# A nanobody against an IS4 family transposase

The surface this nanobody covered on the IS4 family transposase from Thiorhodococcus drewsii consisted of a helical stretch, acidic at one end and less polar at the other, and the neighbouring strands. All structures and binding effects here came from computation, and none was measured.

Target sequence: MQWAVSVPSPSRSVCSQGGDYVLGLKGNQSTLQEPVEDFFTTAVAGQFAGVAHAYTEETDKDHGRLEIRRYWIMEDLRTLPNAARWAGLRSIGMVERTCWQDGVQSVEQRDFIASIGADAQRFATAVRGTGA

Starting nanobody: EVQLQASGGGLVQAGGSLRLSCAASRSISNSYFMGWYRQAPGKQRELVASILRSGRLRYPDSVKGRFAISRDNAENTVYLQMNSLKPEDTAVYYCNTGYGYYGNFWGQGTQVTVSS

Co-folded model of the target and the binder:
């Protein structure tokens, strides 16, 4: 399976040849970036009430640092404008990274589009594989 | 750790206006999300206005053009201006602010009643 998670401008075809894709939206100029970001920001605030999704999380604790990564992925794209222009698009995903260190909390959100179904462990594996 | 105090509710005639306020106990300048929700008896709580981290404002169709959310970072306050009120807008209104999944804080509700 070919996985690509990109912070720079993704190509619609770059990672789809011979496999599925998982593509990051931050920093690109895709018409999906803002709608997906807005959707997930709103969903987080409502704690995903009424939002069908798959979820997994992982915790990393090291030398006084605690990090929790939360993964959400969902297939319901009905509220996303222009989703049809992305070949193979089946889902949107989000990773929230919360880190506590020295009494300071930081929170980061990264948004994704993907050709896979709403399988949270598969999504998490794809995201981790591109950030190693 | 953030306390939110919502106020400004009351009884108003249909077609009237109200301005709700949500005062925060600490700075809101770094929040990811500021939102107003409402809940009528026996119904689910629904979002009626939000300010996202980007500054984007969002409204459902049921209130679009009638409600306006705004923030005043110097006063640590978020407002909801409600115009052209309808009996269907009758509900308890709640505000929240979000800093992530576990950093989501809610205020006490303020009752809005719109009579015909």
């Amino acid at each position: 399976m070919q996985w690509a998670v990109s912070v720079p401008s993704p190509s619609r075809s770059v990672c789809s040849q011979g496999g599925d894709y998982v593509l990051g939206l931050k920093g690109n100029q895709s018409t999906l970036q803002e709608p997906v970001e807005d959707f997930f920001t709103t969903a987080v605030a409502g704690q995903f009430a009424g939002v069908a999704h798959a979820y997994t999380e992982e915790t990393d604790k090291d030398h006084g640092r605690l990090e929790i990564r939360r993964y959400w992925i969902m297939e319901d794209l009905r509220t996303l404008p222009n989703a049809a222009r992305w070949a193979g698009l089946r889902s949107i995903g989000m990773v929230e990274r919360t880190c506590w260190q020295d009494g300071v909390q930081s929170v980061e959100q990264r948004d994704f589009i993907a050709s896979i179904g709403a399988d949270a462990q598969r999504f998490a594996t794809a995201v981790r594989g591109t950030g190693a | 750790e953030v306390q939110l105090q919502a106020s400004g509710g009351g009884l108003v005639q249909a077609g009237g206006s109200l301005r709700l306020s949500c005062a925060a106990s600490r700075s809101i300048s770094n929040s990811y999300f500021m939102g107003w929700y409402r809940q009528a008896p026996g119904k689910q709580r629904e979002l009626v206005a939000s300010i996202l981290r980007s500054g984007r404002l969002r409204y459902p169709d049921s209130v679009k053009g009638r409600f306006a959310i705004s923030r005043d970072n110097a006063e640590n306050t978020v407002y909801l201006q409600m115009n052209s009120l309808k009996p269907e807008d009758t509900a308890v209104y709640y505000c929240n602010t979000g800093y992530g999944y576990y950093g989501n804080f809610w205020g006490q509700g303020t009752q809005v009643t719109v009579s015909s």

Numbering is sequential along each chain, not by an antibody scheme. Every substitution was in the binder, and each step was compared with the best design so far.

## CDR2 and CDR1 across the helix and strands

In the L52R variant, the binder's predicted hold on the target was essentially unchanged. In CDR2, leucine had rested against target D38 and T41, while arginine formed a salt bridge with E37 and a hydrogen bond to T41. The pose shifted and binder R56 lost its bridge to target E34, perhaps cancelling the gain. The starting design stayed.

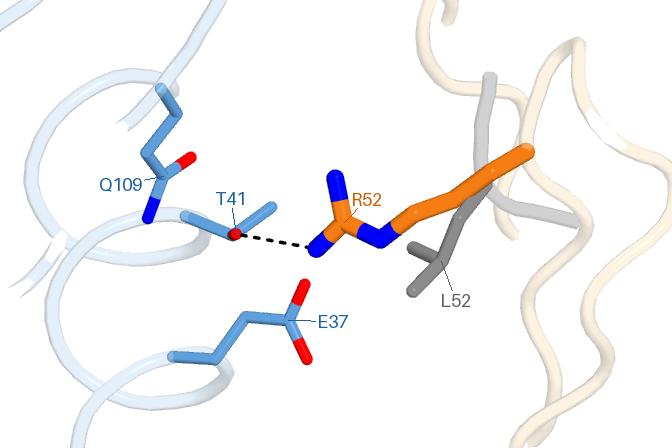
L52R near target E37, T41 and Q109, with the old binder overlaid on the new pose (old side chain gray, new orange, target blue). Throughout, dashed lines are the polar contacts of just the one model drawn; only those that persist from model to model count as bonds in the text.

Y32F, R58K and Y102T together rendered the binder more potent in the prediction. In CDR1, Y32 had only grazed the target, whereas F32 lay against target V107 and Q109. K58 preserved the salt bridge to target D38, and T102 in CDR3 largely gave up tyrosine's contact with target R70. No single substitution could be credited, and all were carried forward.

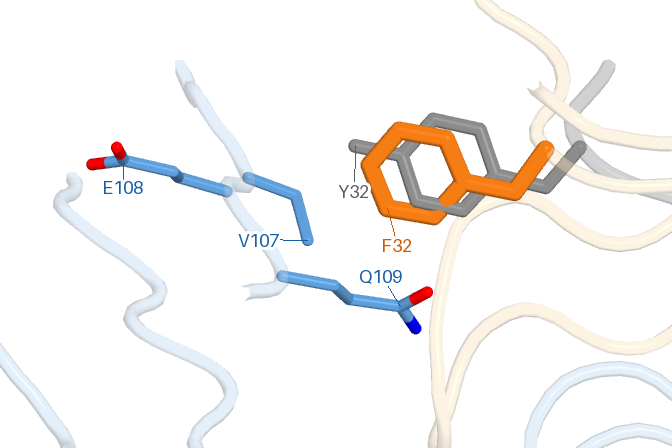
Y32F beside target V107, E108 and Q109.

The R53Q variant was a weaker predicted binder than the best design so far. Arginine had hydrogen-bonded to target Q109 and paired with D111, while glutamine bonded to the backbone of V107 and Q109. Losing the charge partner for D111 may have been the cost, and R53 was retained.

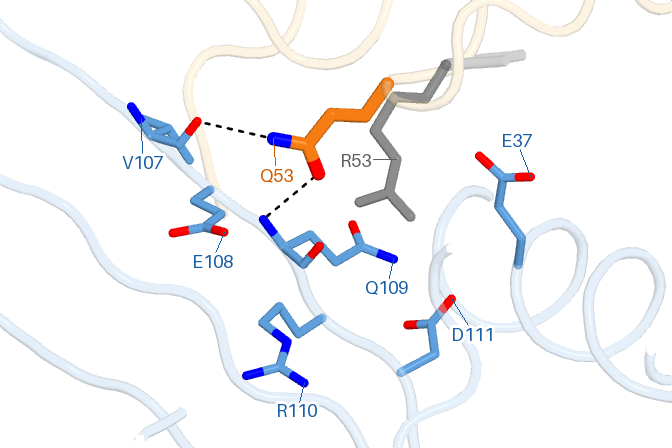
R53Q with target E37 and the strand from V107 to D111.

## CDR3 and the far end of the helix

The computed verdict on S54R, G100H and Y101A was reduced binding. R54 traded serine's hydrogen bonds to target E37 for a salt bridge, and H100, like glycine, made only glancing contact. A101 still touched target W72 and bonded to E96 through the backbone, but lost tyrosine's contacts with Q47 and F48. The missing ring was one plausible cause, and the set was dropped.

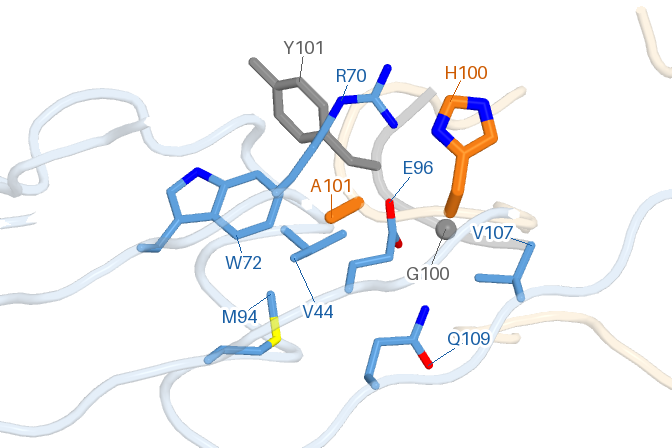
Y101A and G100H among target residues including V44, R70, W72 and E96.

When G98L went into the binder, predicted affinity rose. Glycine had made no lasting contact, whereas leucine settled against target V44 and A45, and binder F32 moved onto target T41 and V44. Covering this small hydrophobic patch probably helped, and L98 was kept.

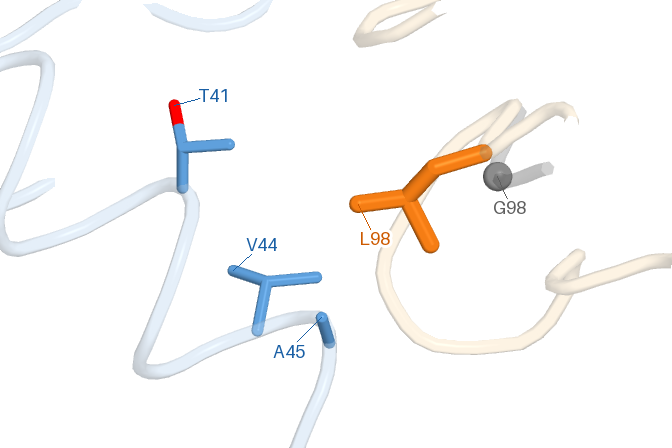
G98L beside target T41, V44 and A45.

## The helix face around target E37 and T41

In the variant with F32T, L52F, S54K and Y99P, the modelled hold was much weaker. Of phenylalanine's contacts with target T41, V44, M94 and Q109, T32 kept only T41. F52 sat on target D38 and T41 instead of E37, K54 lost serine's hydrogen bonds to E37, and P99 made no steady contact. The pose moved, blame could not be apportioned, and the set was discarded.

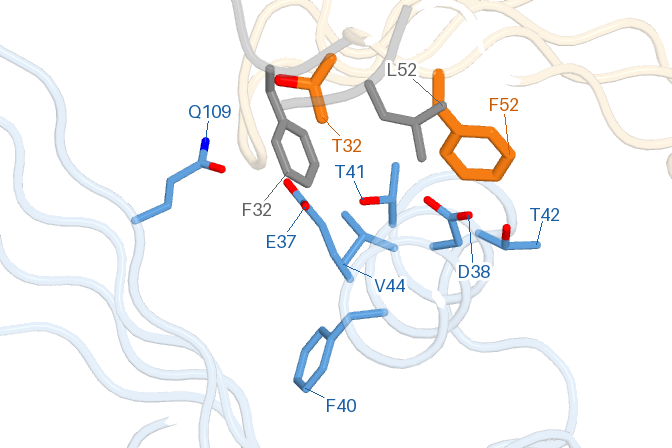
F32T and L52F near target residues including E37, D38, T41 and V44.

L52I rendered the binder less potent in the model. Both isomers leaned on target E37, while binder R53 exchanged its backbone hydrogen bond to E37 for a salt bridge. The contacts did not really explain the drop, and leucine stayed.

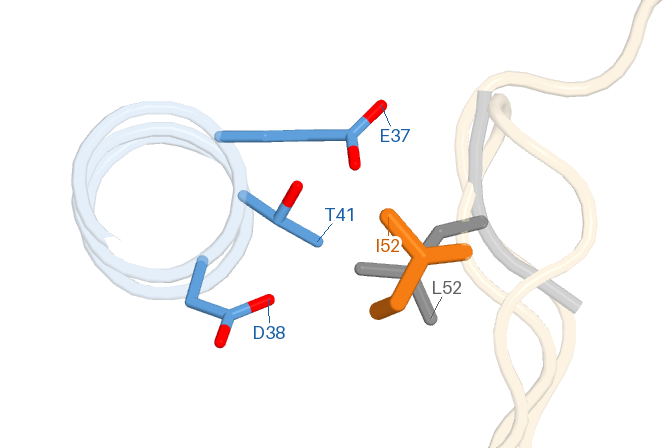
L52I beside target E37, D38 and T41.

The variant with F32I, R56K, L98M and N104P was a weaker predicted binder than the best design so far. I32 retained only target T41, and K56 bridged to E34 and D38 but lost E37. M98 added target T41 to leucine's contacts, and P104 met A45 and Q47 where asparagine had just brushed A45. The pose shifted, so the gains along the helix may have come at the expense of contacts with Q109. None was kept.

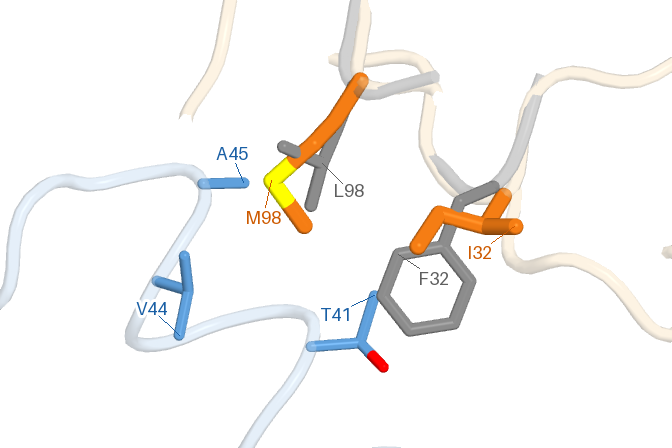
F32I and L98M near target T41, V44 and A45, with the old binder overlaid on the new pose.

## Target D38, D111 and the surrounding surface

The computed verdict on K58S was sharply reduced binding. Lysine had formed a salt bridge with target D38, which the short, neutral serine could not replace. The binder changed pose, suggesting that this charge pair helped to position CDR2. K58 stayed.

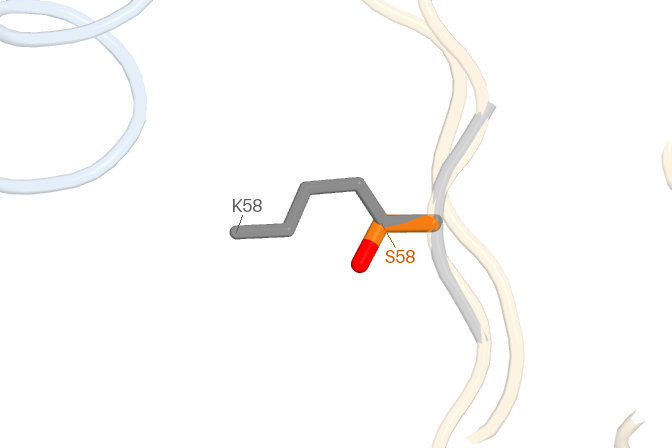
K58S, with the old binder overlaid on the new pose and no target residue near enough to draw.

When F32R, L52R, R53Q and Y99I went in together, predicted affinity rose. R32 lay along target F40, T41 and Q109, hydrogen-bonded to Q109 and the E37 backbone, and paired with D111. R52 added a bridge to target D38, Q53 bonded to the Q109 backbone, and I99 had no persistent contact.

Alone on earlier designs, L52R had been neutral and R53Q unfavorable. Possibly R32 made R53 dispensable by taking over target D111, though no variant isolated this. The set became the best design so far.

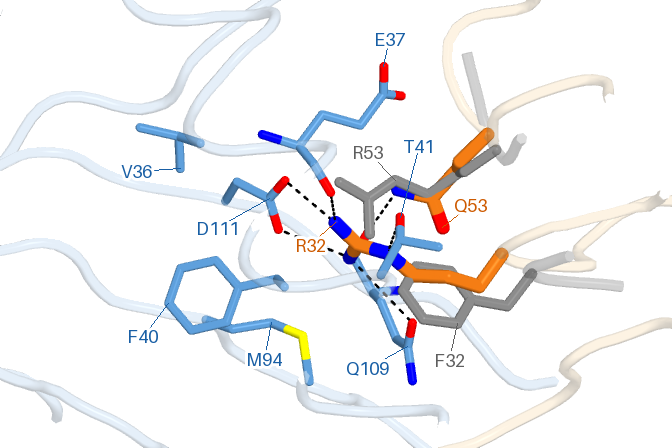
F32R and R53Q among target residues including E37, F40, T41, Q109 and D111.

In the R52Q variant, the predicted hold was about the same. Glutamine still rested on target E37 but lost the bridge to D38, which may have been redundant because binder R56 and K58 also paired with it. R52 was left in place.

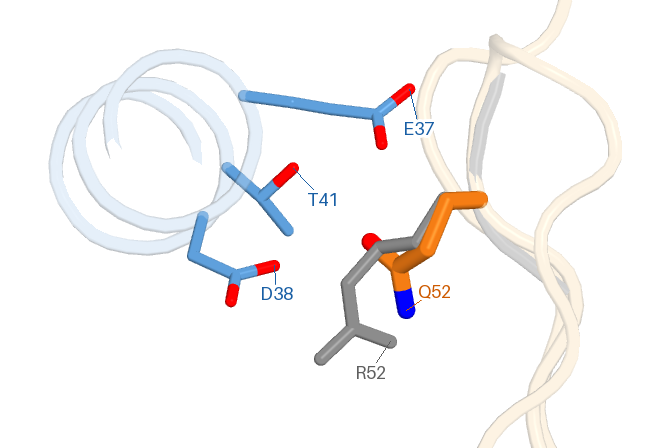
R52Q beside target E37, D38 and T41.

R32Q, S54E, R56Y and Y101L rendered the binder far less potent in the prediction. The model could not place this variant reliably, so its contacts were unknown. The set removed the arginines paired with target D111, E37 and D38, introduced an acid where serine had bonded to E37, and took the ring off R70 and W72. Any of these could have mattered, and none was kept.

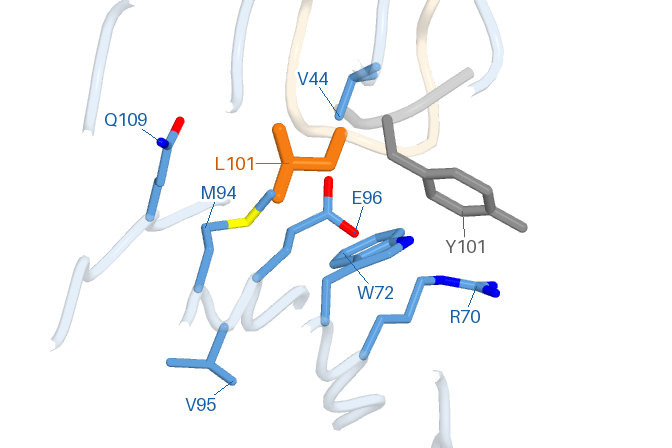
Y101L with target residues including R70, W72 and E96.

The K58F variant was a much weaker predicted binder than the best design so far. The bridge to target D38 disappeared, phenylalanine found no stable partner, and in the altered pose binder R32 lost its packing against target F40 and Q109. Small and bulky neutral residues had now fared alike, pointing to charge as the requirement. K58 remained.

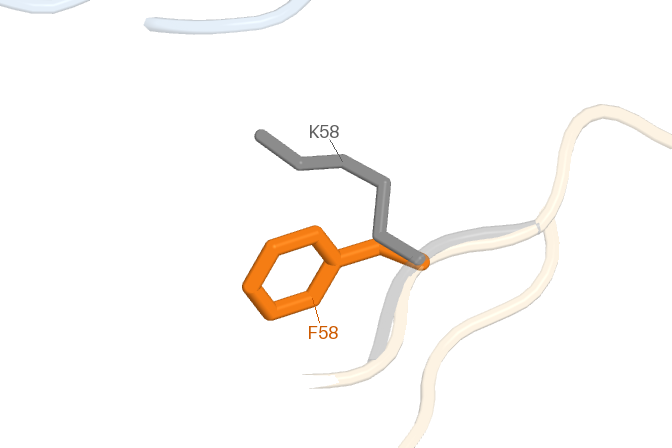
K58F, with the old binder overlaid on the new pose and no target residue within drawing range.

## From target E34 across to the strands

The modelled verdict on R52I, R56H and L98V was greatly reduced binding. I52 kept target E37 but lost the D38 bridge, H56 bonded to E34 without arginine's bridges to E37 and D38, and V98 touched A45 as leucine had. Stripping positive charge from opposite the acidic helix was a likely cause, and the set was dropped.

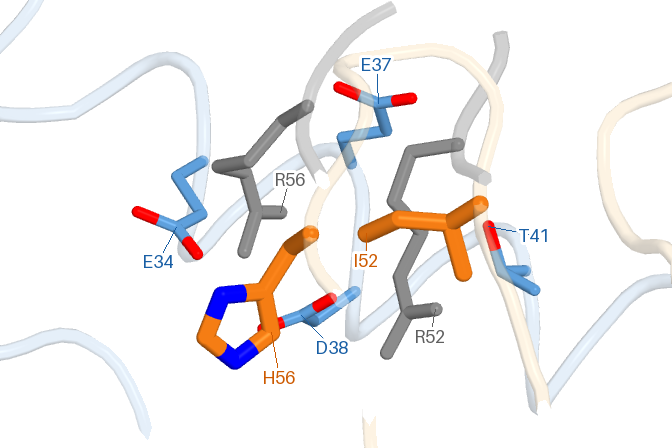
R56H and R52I facing target E34, E37, D38 and T41.

When R32Y went into the binder, predicted affinity fell. Tyrosine lay against target V44, E96, V107 and Q109 and hydrogen-bonded to E96, but gave up arginine's links to D111 and the E37 backbone. With glutamine at binder position 53, nothing was left to pair with target D111, which may explain the loss. R32 stayed.

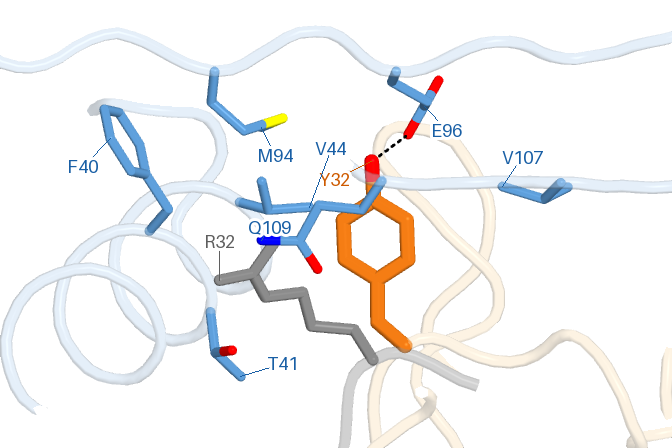
R32Y among target residues including V44, E96, V107 and Q109.

In the R56L variant, the computed hold was far weaker. Arginine had bonded to the backbone of target E34 and bridged to E37 and D38, whereas leucine merely skimmed D38, and the pose shifted. A nonpolar side chain apparently could not serve this acidic cluster, so R56 was retained.

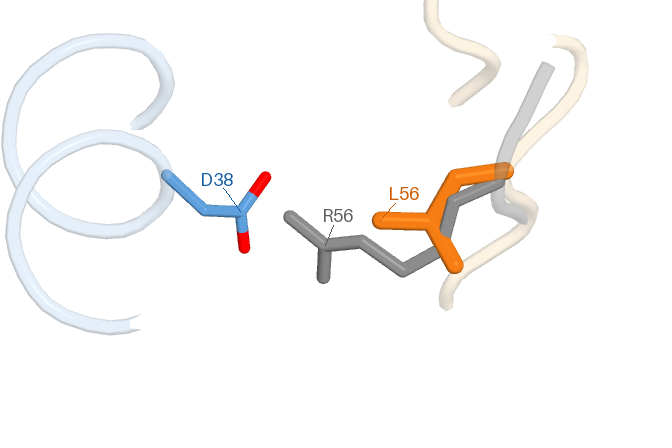
R56L near target D38, with the old binder overlaid on the new pose.

R52Y rendered the binder neither more nor less potent in the model. Tyrosine lay against target E37 and T41 without bridging to D38, again suggesting that charge was optional here. The best design so far stood.

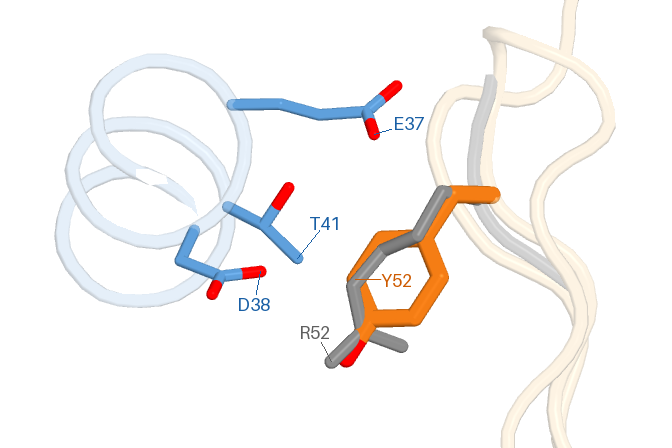
R52Y beside target E37, D38 and T41.

## The whole interface

The overall best design differed from the start by Y32R, L52R, R53Q, R58K, G98L, Y99I and Y102T. It was predicted to bind far better, with a confidently modelled interface.

Its sequence: EVQLQASGGGLVQAGGSLRLSCAASRSISNSRFMGWYRQAPGKQRELVASIRQSGRLKYPDSVKGRFAISRDNAENTVYLQMNSLKPEDTAVYYCNTLIGYTGNFWGQGTQVTVSS

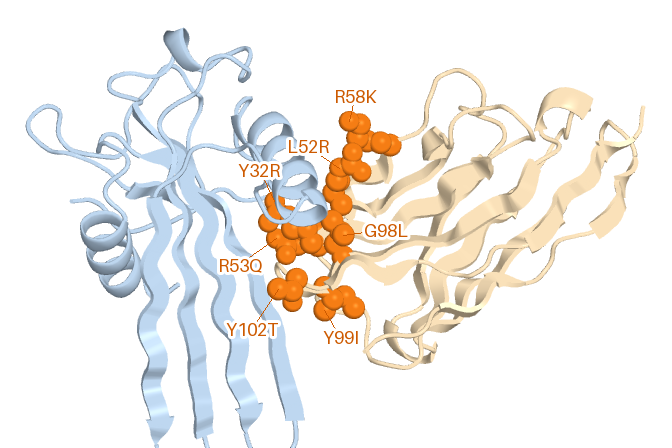
The final complex, with the target pale blue, the binder pale orange and side chains that differ from the start as orange spheres.

The predictions favored positive charge opposite target E34, E37 and D38, with arginine at binder position 56 and lysine or arginine at 58. They also favored a basic partner for target D111, supplied by binder R53 or, in the best design, by R32, which spanned helix and strand. Leucine at binder position 98 suited the hydrophobic end of the helix around target A45.

Binder S54, hydrogen-bonding to target E37, and Y101, lying on R70, W72 and E96, looked worth keeping, although they were only changed in groups. Binder position 52 accepted arginine, leucine, glutamine or tyrosine, but fared worse with isoleucine. Above all, the predictions argued against neutral side chains at 56 or 58, and against leaving target D111 unpaired.